# Designing a minibinder for a PRC-barrel domain-containing protein

The target is a PRC-barrel domain-containing protein from Aerosakkonema funiforme.

Target sequence: MAFLRIDEFYPNYRKKLFGGDDIKGLAVYASGTDREIGIVLDALVDWDGRFQYLVIDTSSWGFAKKVLLPINSCLVDYEERRVYADGINKQKIQYLPDYYSTEQVDEDYEEQVRLIYEMQDANYLLAEQKQTISYHH

Starting binder: MSAARLRKLRRYYKEFYRFLQQGYSIEFAIEVEKAIKAFEKGKIDDKEIEKLFKILEKKFKKR

A model of the two together, with the target as the first chain:
Amino acid sequence: MAFLRIDEFYPNYRKKLFGGDDIKGLAVYASGTDREIGIVLDALVDWDGRFQYLVIDTSSWGFAKKVLLPINSCLVDYEERRVYADGINKQKIQYLPDYYSTEQVDEDYEEQVRLIYEMQDANYLLAEQKQTISYHH
Amino acid sequence: MSAARLRKLRRYYKEFYRFLQQGYSIEFAIEVEKAIKAFEKGKIDDKEIEKLFKILEKKFKKR
Repeated sequence: MAFLRIDEFYPNYRKKLFGGDDIKGLAVYASGTDREIGIVLDALVDWDGRFQYLVIDTSSWGFAKKVLLPINSCLVDYEERRVYADGINKQKIQYLPDYYSTEQVDEDYEEQVRLIYEMQDANYLLAEQKQTISYHH
Repeated sequence: MSAARLRKLRRYYKEFYRFLQQGYSIEFAIEVEKAIKAFEKGKIDDKEIEKLFKILEKKFKKR
């Protein structure tokens, strides 16, 4: 199943949506922190026109990639013009697959994104690794 | 605009974004924002917009 960019689905959507502003260009923050992680580059919809993902450009913040953010994992703050992303951190951005075009986003791509957003804290993984390696040699 | 009216306008835009999170379509979003703009312009009051949101929710299925 293919996704469409919002302006492919509805050309000139800005004439009808977002109060004359755009969802593109909103700063993205990790939820519960002051850590800015990227900027909204695009929005993806399905063929019924239902919002599914935001495309986040992370290159200006030290990551060399664009990534997907599921729409149900974020909160848009209208007043502050910010997006708060749940369950994301610097490590998860490094694991997320690169986004280049909607043609990439098949079921396996979506599953990979979902699993990474559900991933446990890296400190837990490091502690578990130390337990199995360090003191038993 | 008055402080009270501004607070309601902010509330309605918060609801707009919440609808997008719930999987409503762009066509639904267009109708919701059209209602918010009518409220902002004073063409409908807070009771009217809230009723219209309920009508739109019934008209447009979410996934």

All structures and binding effects described here are computed, not measured.

## Polar positions around the interface

Problem: What does Arg10→Gln + Tyr24→Asp + Lys61→Ala do to the starting binder, our first template?

Solution: Predicted binding is weaker, and the template stays. The candidate has no reliable pose. In the template, helix 1's Arg10 forms a salt bridge with target Glu79, loop residue Tyr24 grazes target Arg50 and Phe51, and tail residue Lys61 makes a backbone hydrogen bond with target Arg50. Any of the replacements could be responsible.

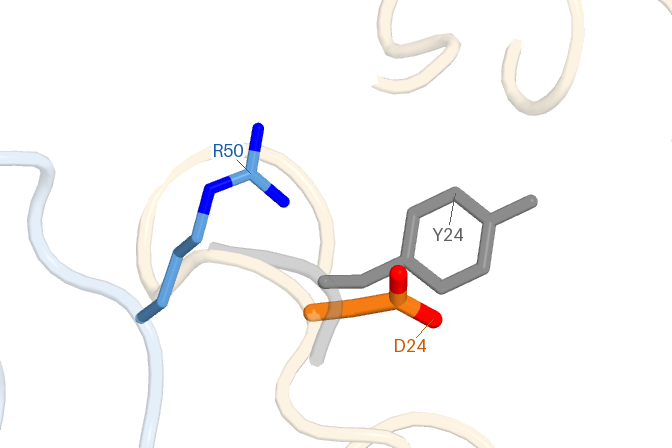
Tyr24→Asp beside target Arg50, with the old side chain gray, the new one orange and target residues blue. Each close-up shows one of several predicted models, with close polar atoms joined by dashes; some don't hold up in repeat predictions, and the text doesn't count them.

Problem: How does Glu33→Asn + Lys61→Asn + Arg63→Lys fare?

Solution: It is inferior by the score and is dropped. Its placement is uncertain. The original Glu33, in helix 2, hydrogen-bonds to the backbone of target Phe18 and Gly19, while Arg63 pairs with target Asp48. Disturbing these or the Lys61 bond may matter, but the effects cannot be separated.

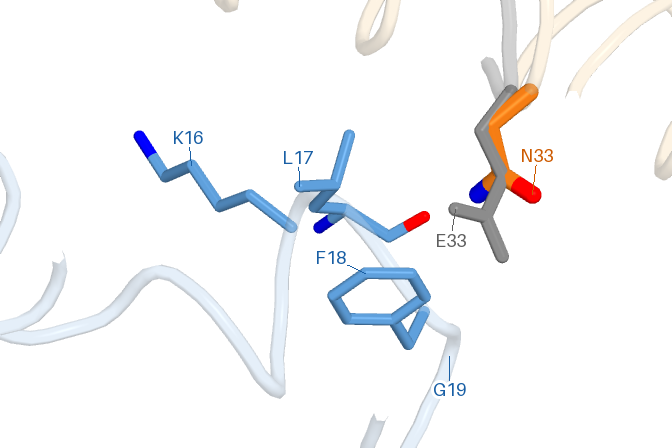
Glu33→Asn with target Lys16, Leu17, Phe18 and Gly19.

Problem: What follows from Gln21→Ala in helix 1?

Solution: Predicted affinity rises, and this becomes the template. Glutamine's hydrogen bond to the backbone of target Cys74 disappears, and alanine only brushes target Ile71, Asn72 and Cys74. However, binder Leu20 now packs against target Phe18, and binder Ser25 against target Arg50. The smaller side chain may let its neighbours settle closer.

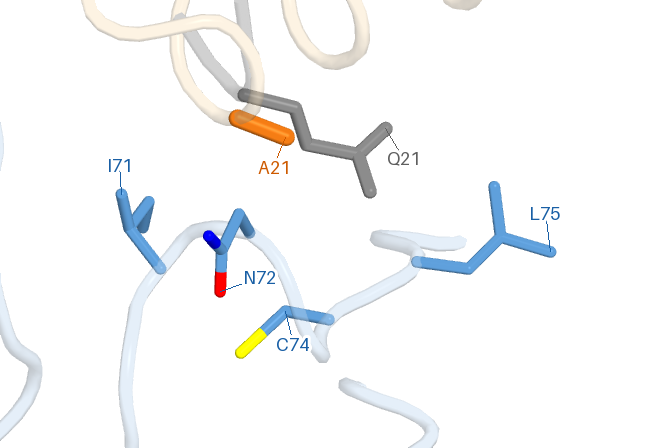
Gln21→Ala with target Ile71, Asn72, Cys74 and Leu75.

## The hydrophobic patch and the turn between helices

Problem: Does Tyr13→Lys + Ala21→Arg + Ile26→Val help or hurt?

Solution: The combination is expected to hurt, so it is set aside. Binder Lys13 keeps the contact with target Tyr78, and Arg21 touches target Ile71 and restores the bond to target Cys74. Binder Val26 no longer reaches target Val45, and binder Glu33 loses its hold on target Phe18. No single cause is isolated, but regaining a hydrogen bond evidently guarantees nothing.

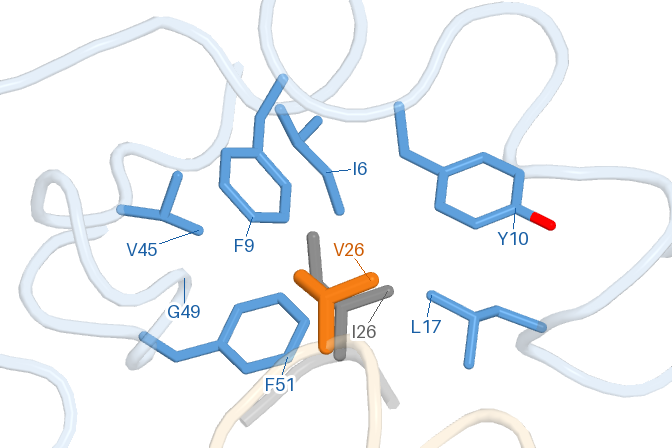
Ile26→Val with target Ile6, Phe9, Tyr10, Val45 and Phe51.

Problem: What happens with Phe16→Val in helix 1?

Solution: Predicted affinity falls, and phenylalanine stays. Its ring rests on target Leu17 and Phe18, whereas valine makes no lasting contact. Binder Tyr13 gains a contact with target Gly19, apparently too little to compensate. Valine is probably too short for this hydrophobic surface.

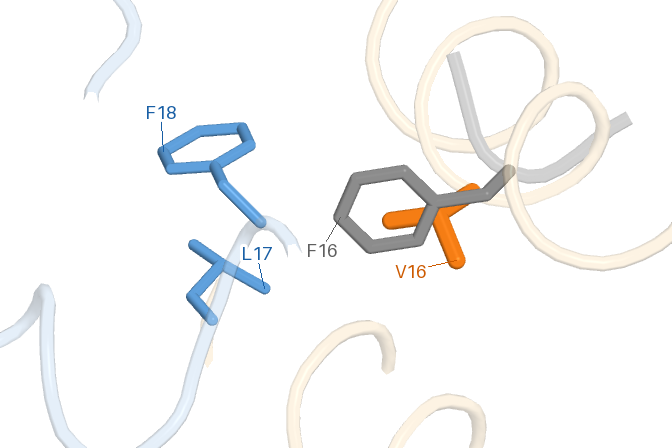
Phe16→Val with target Leu17 and Phe18.

Problem: How does the binder respond to Leu20→Gln in helix 1?

Solution: Predicted binding is much weaker, so the template is unchanged. Leucine lies against target Phe18 and Phe51, while the candidate has no dependable pose. Burying a polar amide against those rings would plausibly cost hydrogen bonds to water without replacing them.

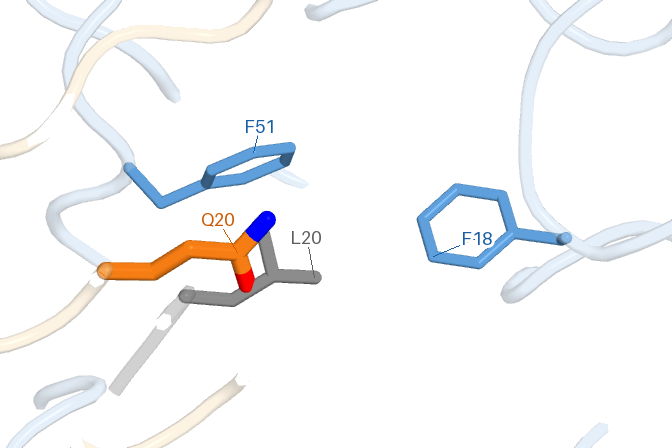
Leu20→Gln with target Phe18 and Phe51.

Problem: What is the effect of Ile26→Thr, early in helix 2?

Solution: This candidate is inferior by the score and goes no further. Isoleucine packs against target Ile6, Phe9, Tyr10, Val45 and Phe51. Threonine keeps the backbone bond to target Gly49 but packs only against target Leu17 and Phe51, and binder Ser25 loses target Arg50. A hydroxyl probably suits this oily pocket poorly.

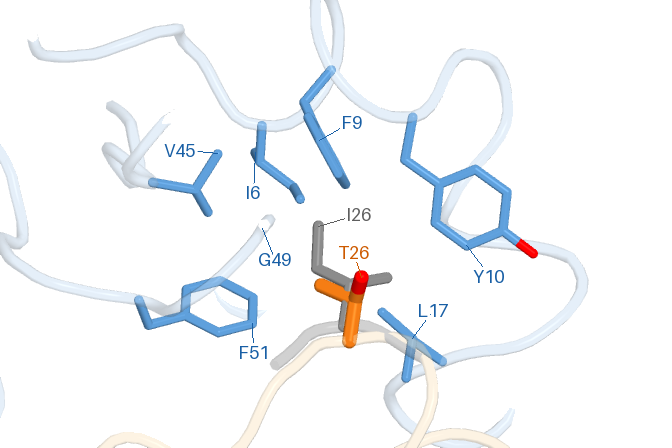
Ile26→Thr with target Ile6, Phe9, Tyr10, Leu17, Val45 and Phe51.

Problem: What does Gly23→Gln do in the turn between the helices?

Solution: Predicted affinity falls sharply, and glycine is retained. Glycine makes a backbone hydrogen bond with target Arg50, but the candidate cannot be placed with confidence. The turn may need backbone angles that glycine adopts most easily, or lack room for a side chain.

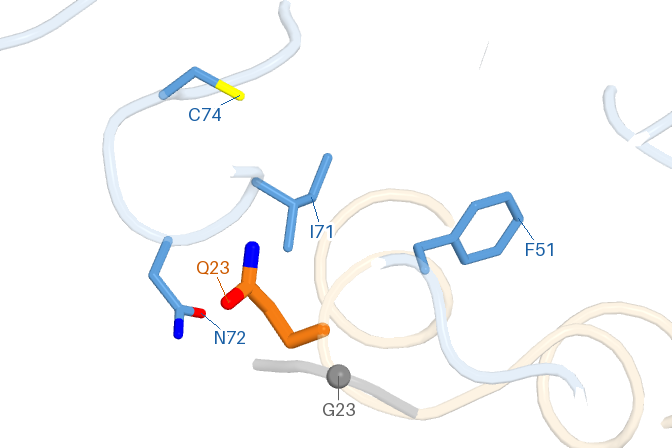
Gly23→Gln with target Phe51, Ile71, Asn72 and Cys74.

## The tail and other positions near target Arg50

Problem: What comes of Arg63→His at the binder's tip?

Solution: Predicted binding is about the same, and the template stays. Both side chains lie against target Arg50. Histidine removes a close approach of two positive charges, yet brings no clear benefit, perhaps because a chain end can move freely.

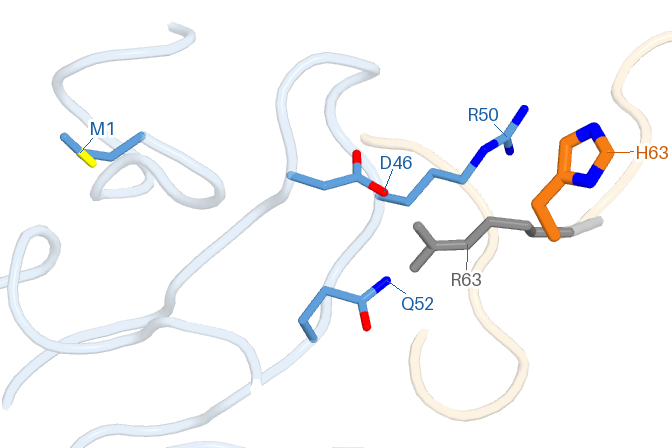
Arg63→His with target Met1, Asp46, Arg50 and Gln52.

Problem: How does Ser25→Gln + Ile26→Phe + Arg63→His compare?

Solution: It is far inferior by the score and is discarded. No trustworthy pose emerges. Since Arg63→His alone is neutral, suspicion falls on the other replacements. Glutamine could crowd target Arg50, where serine sits, or phenylalanine could overfill isoleucine's pocket.

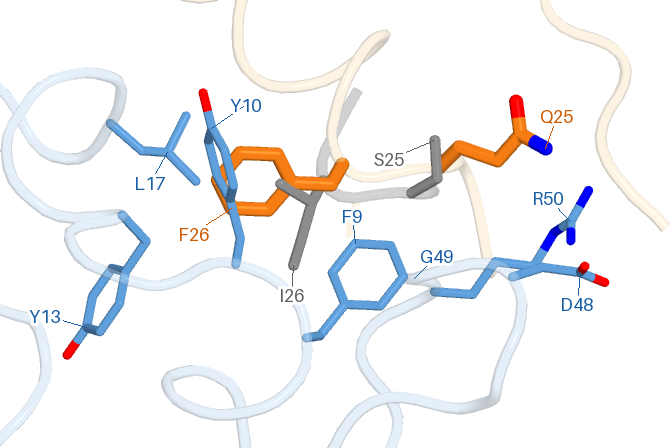
Ser25→Gln + Ile26→Phe with target Phe9, Tyr10, Leu17, Gly49 and Arg50.

Problem: What results from Tyr13→Phe + Ala29→Gly + Arg63→Met?

Solution: Predicted binding weakens, so none is kept. Binder Phe13 still packs against target Tyr78, but Gly29 gives up alanine's light touch on target Phe51, and Met63 only skims target Arg50. Glycine may also destabilize helix 2, though its share of the loss is unknown.

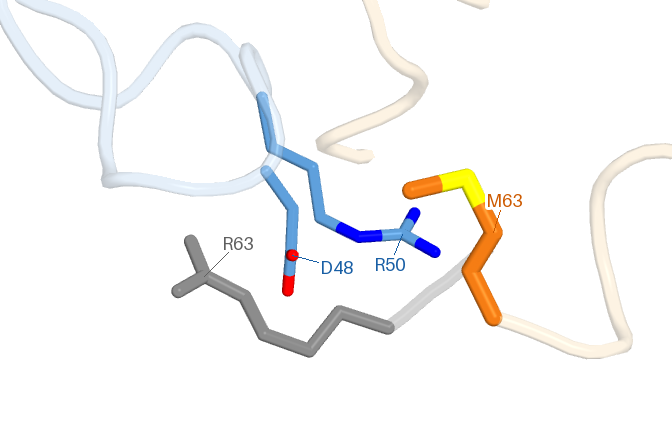
Arg63→Met with target Asp48 and Arg50, the old binder overlaid on the new pose.

## Helix faces against the target's loops

Problem: What does Leu20→Met do in helix 1?

Solution: It is expected to help and joins the template. Methionine keeps leucine's contacts with target Phe18 and Phe51 and adds target Ile23 and Ile71. Its long, flexible side chain seems to fill more of the hollow while, unlike glutamine, remaining nonpolar.

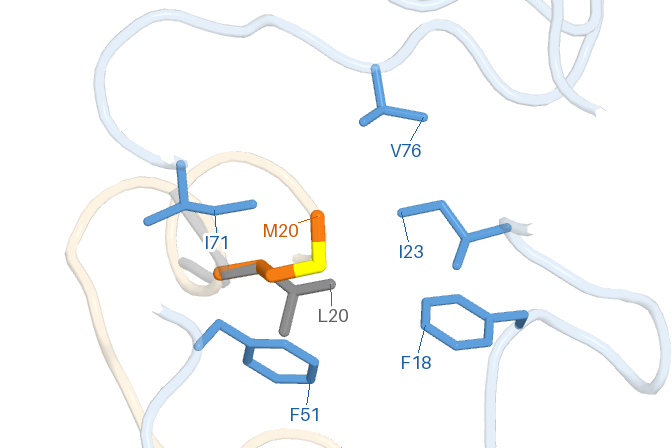
Leu20→Met with target Phe18, Ile23, Phe51, Ile71 and Val76.

Problem: How does Glu33→Ser in helix 2 fare?

Solution: Predicted affinity drops steeply, and glutamate stays. The candidate lacks a credible pose. Glutamate packs against target Leu17 and Phe18 and bonds to the backbone of target Phe18 and Gly19. A carboxylate is well suited to accept hydrogen bonds from backbone amides, and short, neutral serine probably cannot stand in.

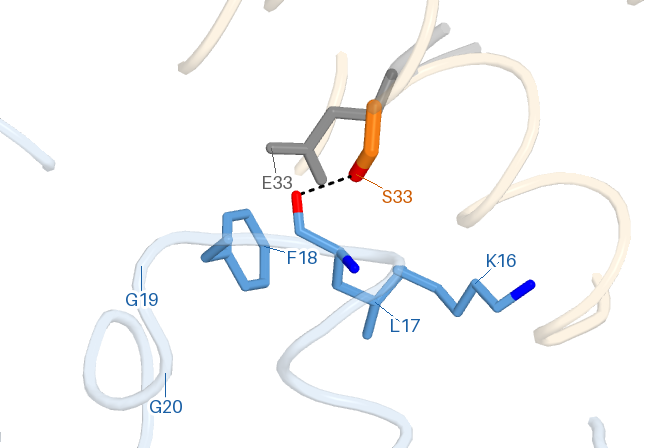
Glu33→Ser with target Lys16, Leu17, Phe18, Gly19 and Gly20.

Problem: What happens when Ile26→Val is made alone?

Solution: Predicted binding is stronger, giving a new template. Valine keeps target Ile6, Phe9, Tyr10 and Phe51 and the backbone bond to target Gly49. It loses target Val45, and binder Arg63 stops packing against target Arg50, so the contacts do not explain the gain. Valine resembles threonine in shape, which suggests that polarity is threonine's drawback.

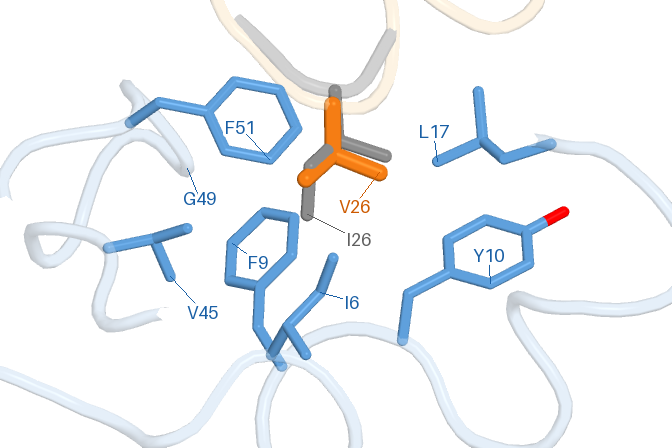
Ile26→Val with target Ile6, Phe9, Tyr10, Val45, Gly49 and Phe51.

Problem: What is the effect of Arg11→Tyr + Ile30→Val + Lys62→Pro?

Solution: The set is expected to hurt and is not adopted. Binder position 11 has no stable contact either way, position 30 still meets target Tyr10, Lys16 and Leu17, and position 62 still grazes target Arg50. Binder Tyr13 even gains target Gly19. The contacts leave this decline unexplained.

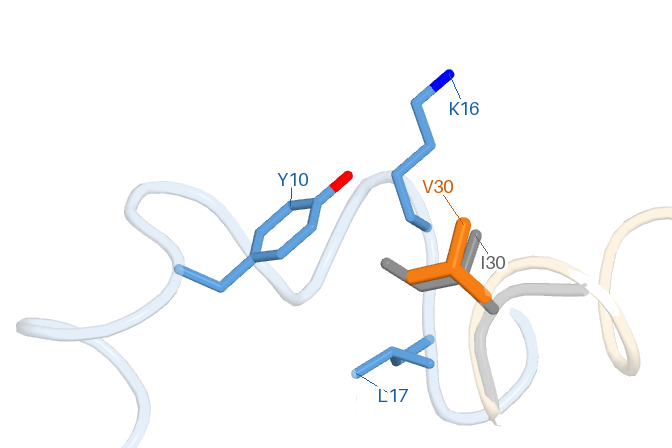
Ile30→Val with target Tyr10, Lys16 and Leu17.

Problem: How does Lys14→Gln + Ala29→Leu + Glu33→Asp perform?

Solution: It is superior by the score, and all three enter the template. Where lysine had no steady partner, helix 1's Gln14 bonds to the backbone of target Val76 and Tyr78. Leu29 turns a light touch on target Phe51 into packing. Asp33 gives up target Phe18 but keeps the bond to target Gly19 and packs against target Lys16 and Leu17.

Elsewhere, binder Tyr13, Tyr17 and Lys37 gain contacts with target Gly19, Ile23 and Lys15, respectively. Binder Tyr24 loses a backbone bond to target Phe51, and binder Val26 loses target Ile6 and Tyr10. No one replacement can take the credit.

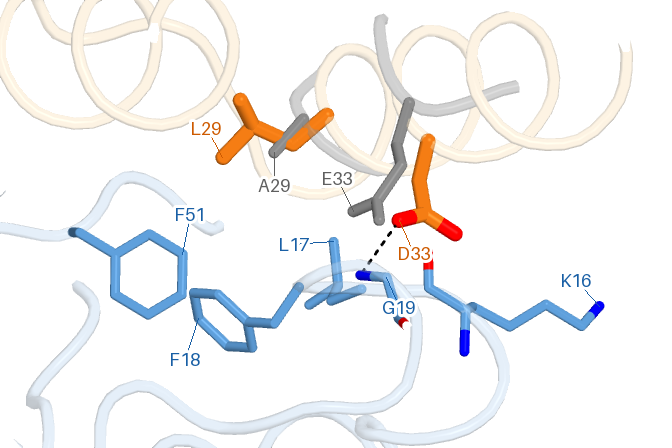
Ala29→Leu + Glu33→Asp with target Lys16, Leu17, Phe18, Gly19 and Phe51.

Problem: What does Ile30→Val do on its own in helix 2?

Solution: Predicted affinity is essentially unchanged, and isoleucine stays. Both residues pack against target Tyr10, Lys16 and Leu17. Binder Val26 regains target Tyr10, while binder Tyr17 loses target Ile23. Isoleucine's extra carbon appears dispensable here.

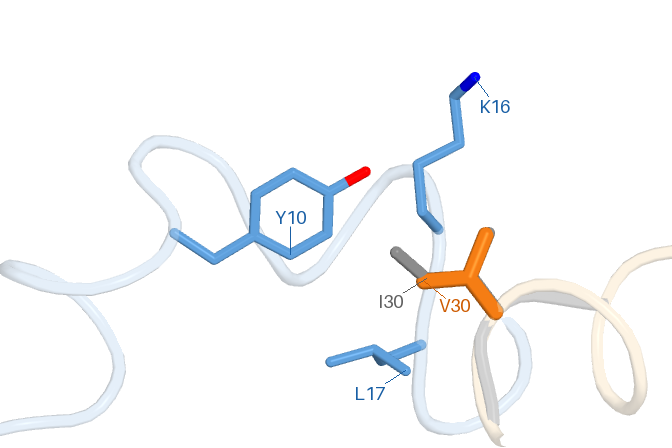
Ile30→Val with target Tyr10, Lys16 and Leu17.

## What the target wants

The best design carries Lys14→Gln + Leu20→Met + Gln21→Ala + Ile26→Val + Ala29→Leu + Glu33→Asp. Its interface is confidently modelled, and its predicted binding is much stronger than the starting binder's.

Final binder: MSAARLRKLRRYYQEFYRFMAQGYSVEFLIEVDKAIKAFEKGKIDDKEIEKLFKILEKKFKKR

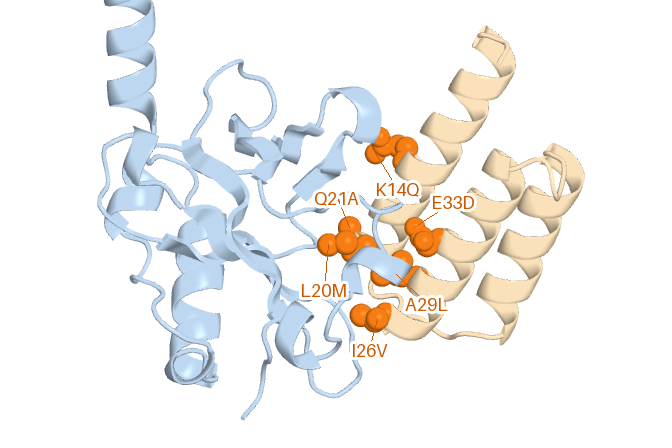
The final complex, with the target pale blue, the binder pale orange and side chains that differ from the start as orange spheres.

The predictions favor a nonpolar core. Binder Phe16 supplies a large ring against target Leu17 and Phe18, and Met20 reaches target Phe18, Ile23, Phe51 and Ile71. Compact Val26 sits against target Phe9 and Phe51, while position 30 accepts isoleucine or valine. Binder Tyr13, Tyr17 and Leu29 extend the packing, though none is tested alone.

Around this core, they favor alanine over glutamine at binder position 21, glycine at 23, and an acidic residue at 33 facing the backbone of target Gly19. The best design also pairs binder Arg10 with target Glu79 and bonds binder Gln14 to the target's backbone, with individual contributions unknown. Position 63 tolerates histidine.

The computed results argue against polar side chains at binder positions 20 and 26, shrinking Phe16, enlarging Gly23, and replacing the carboxylate at 33 with serine.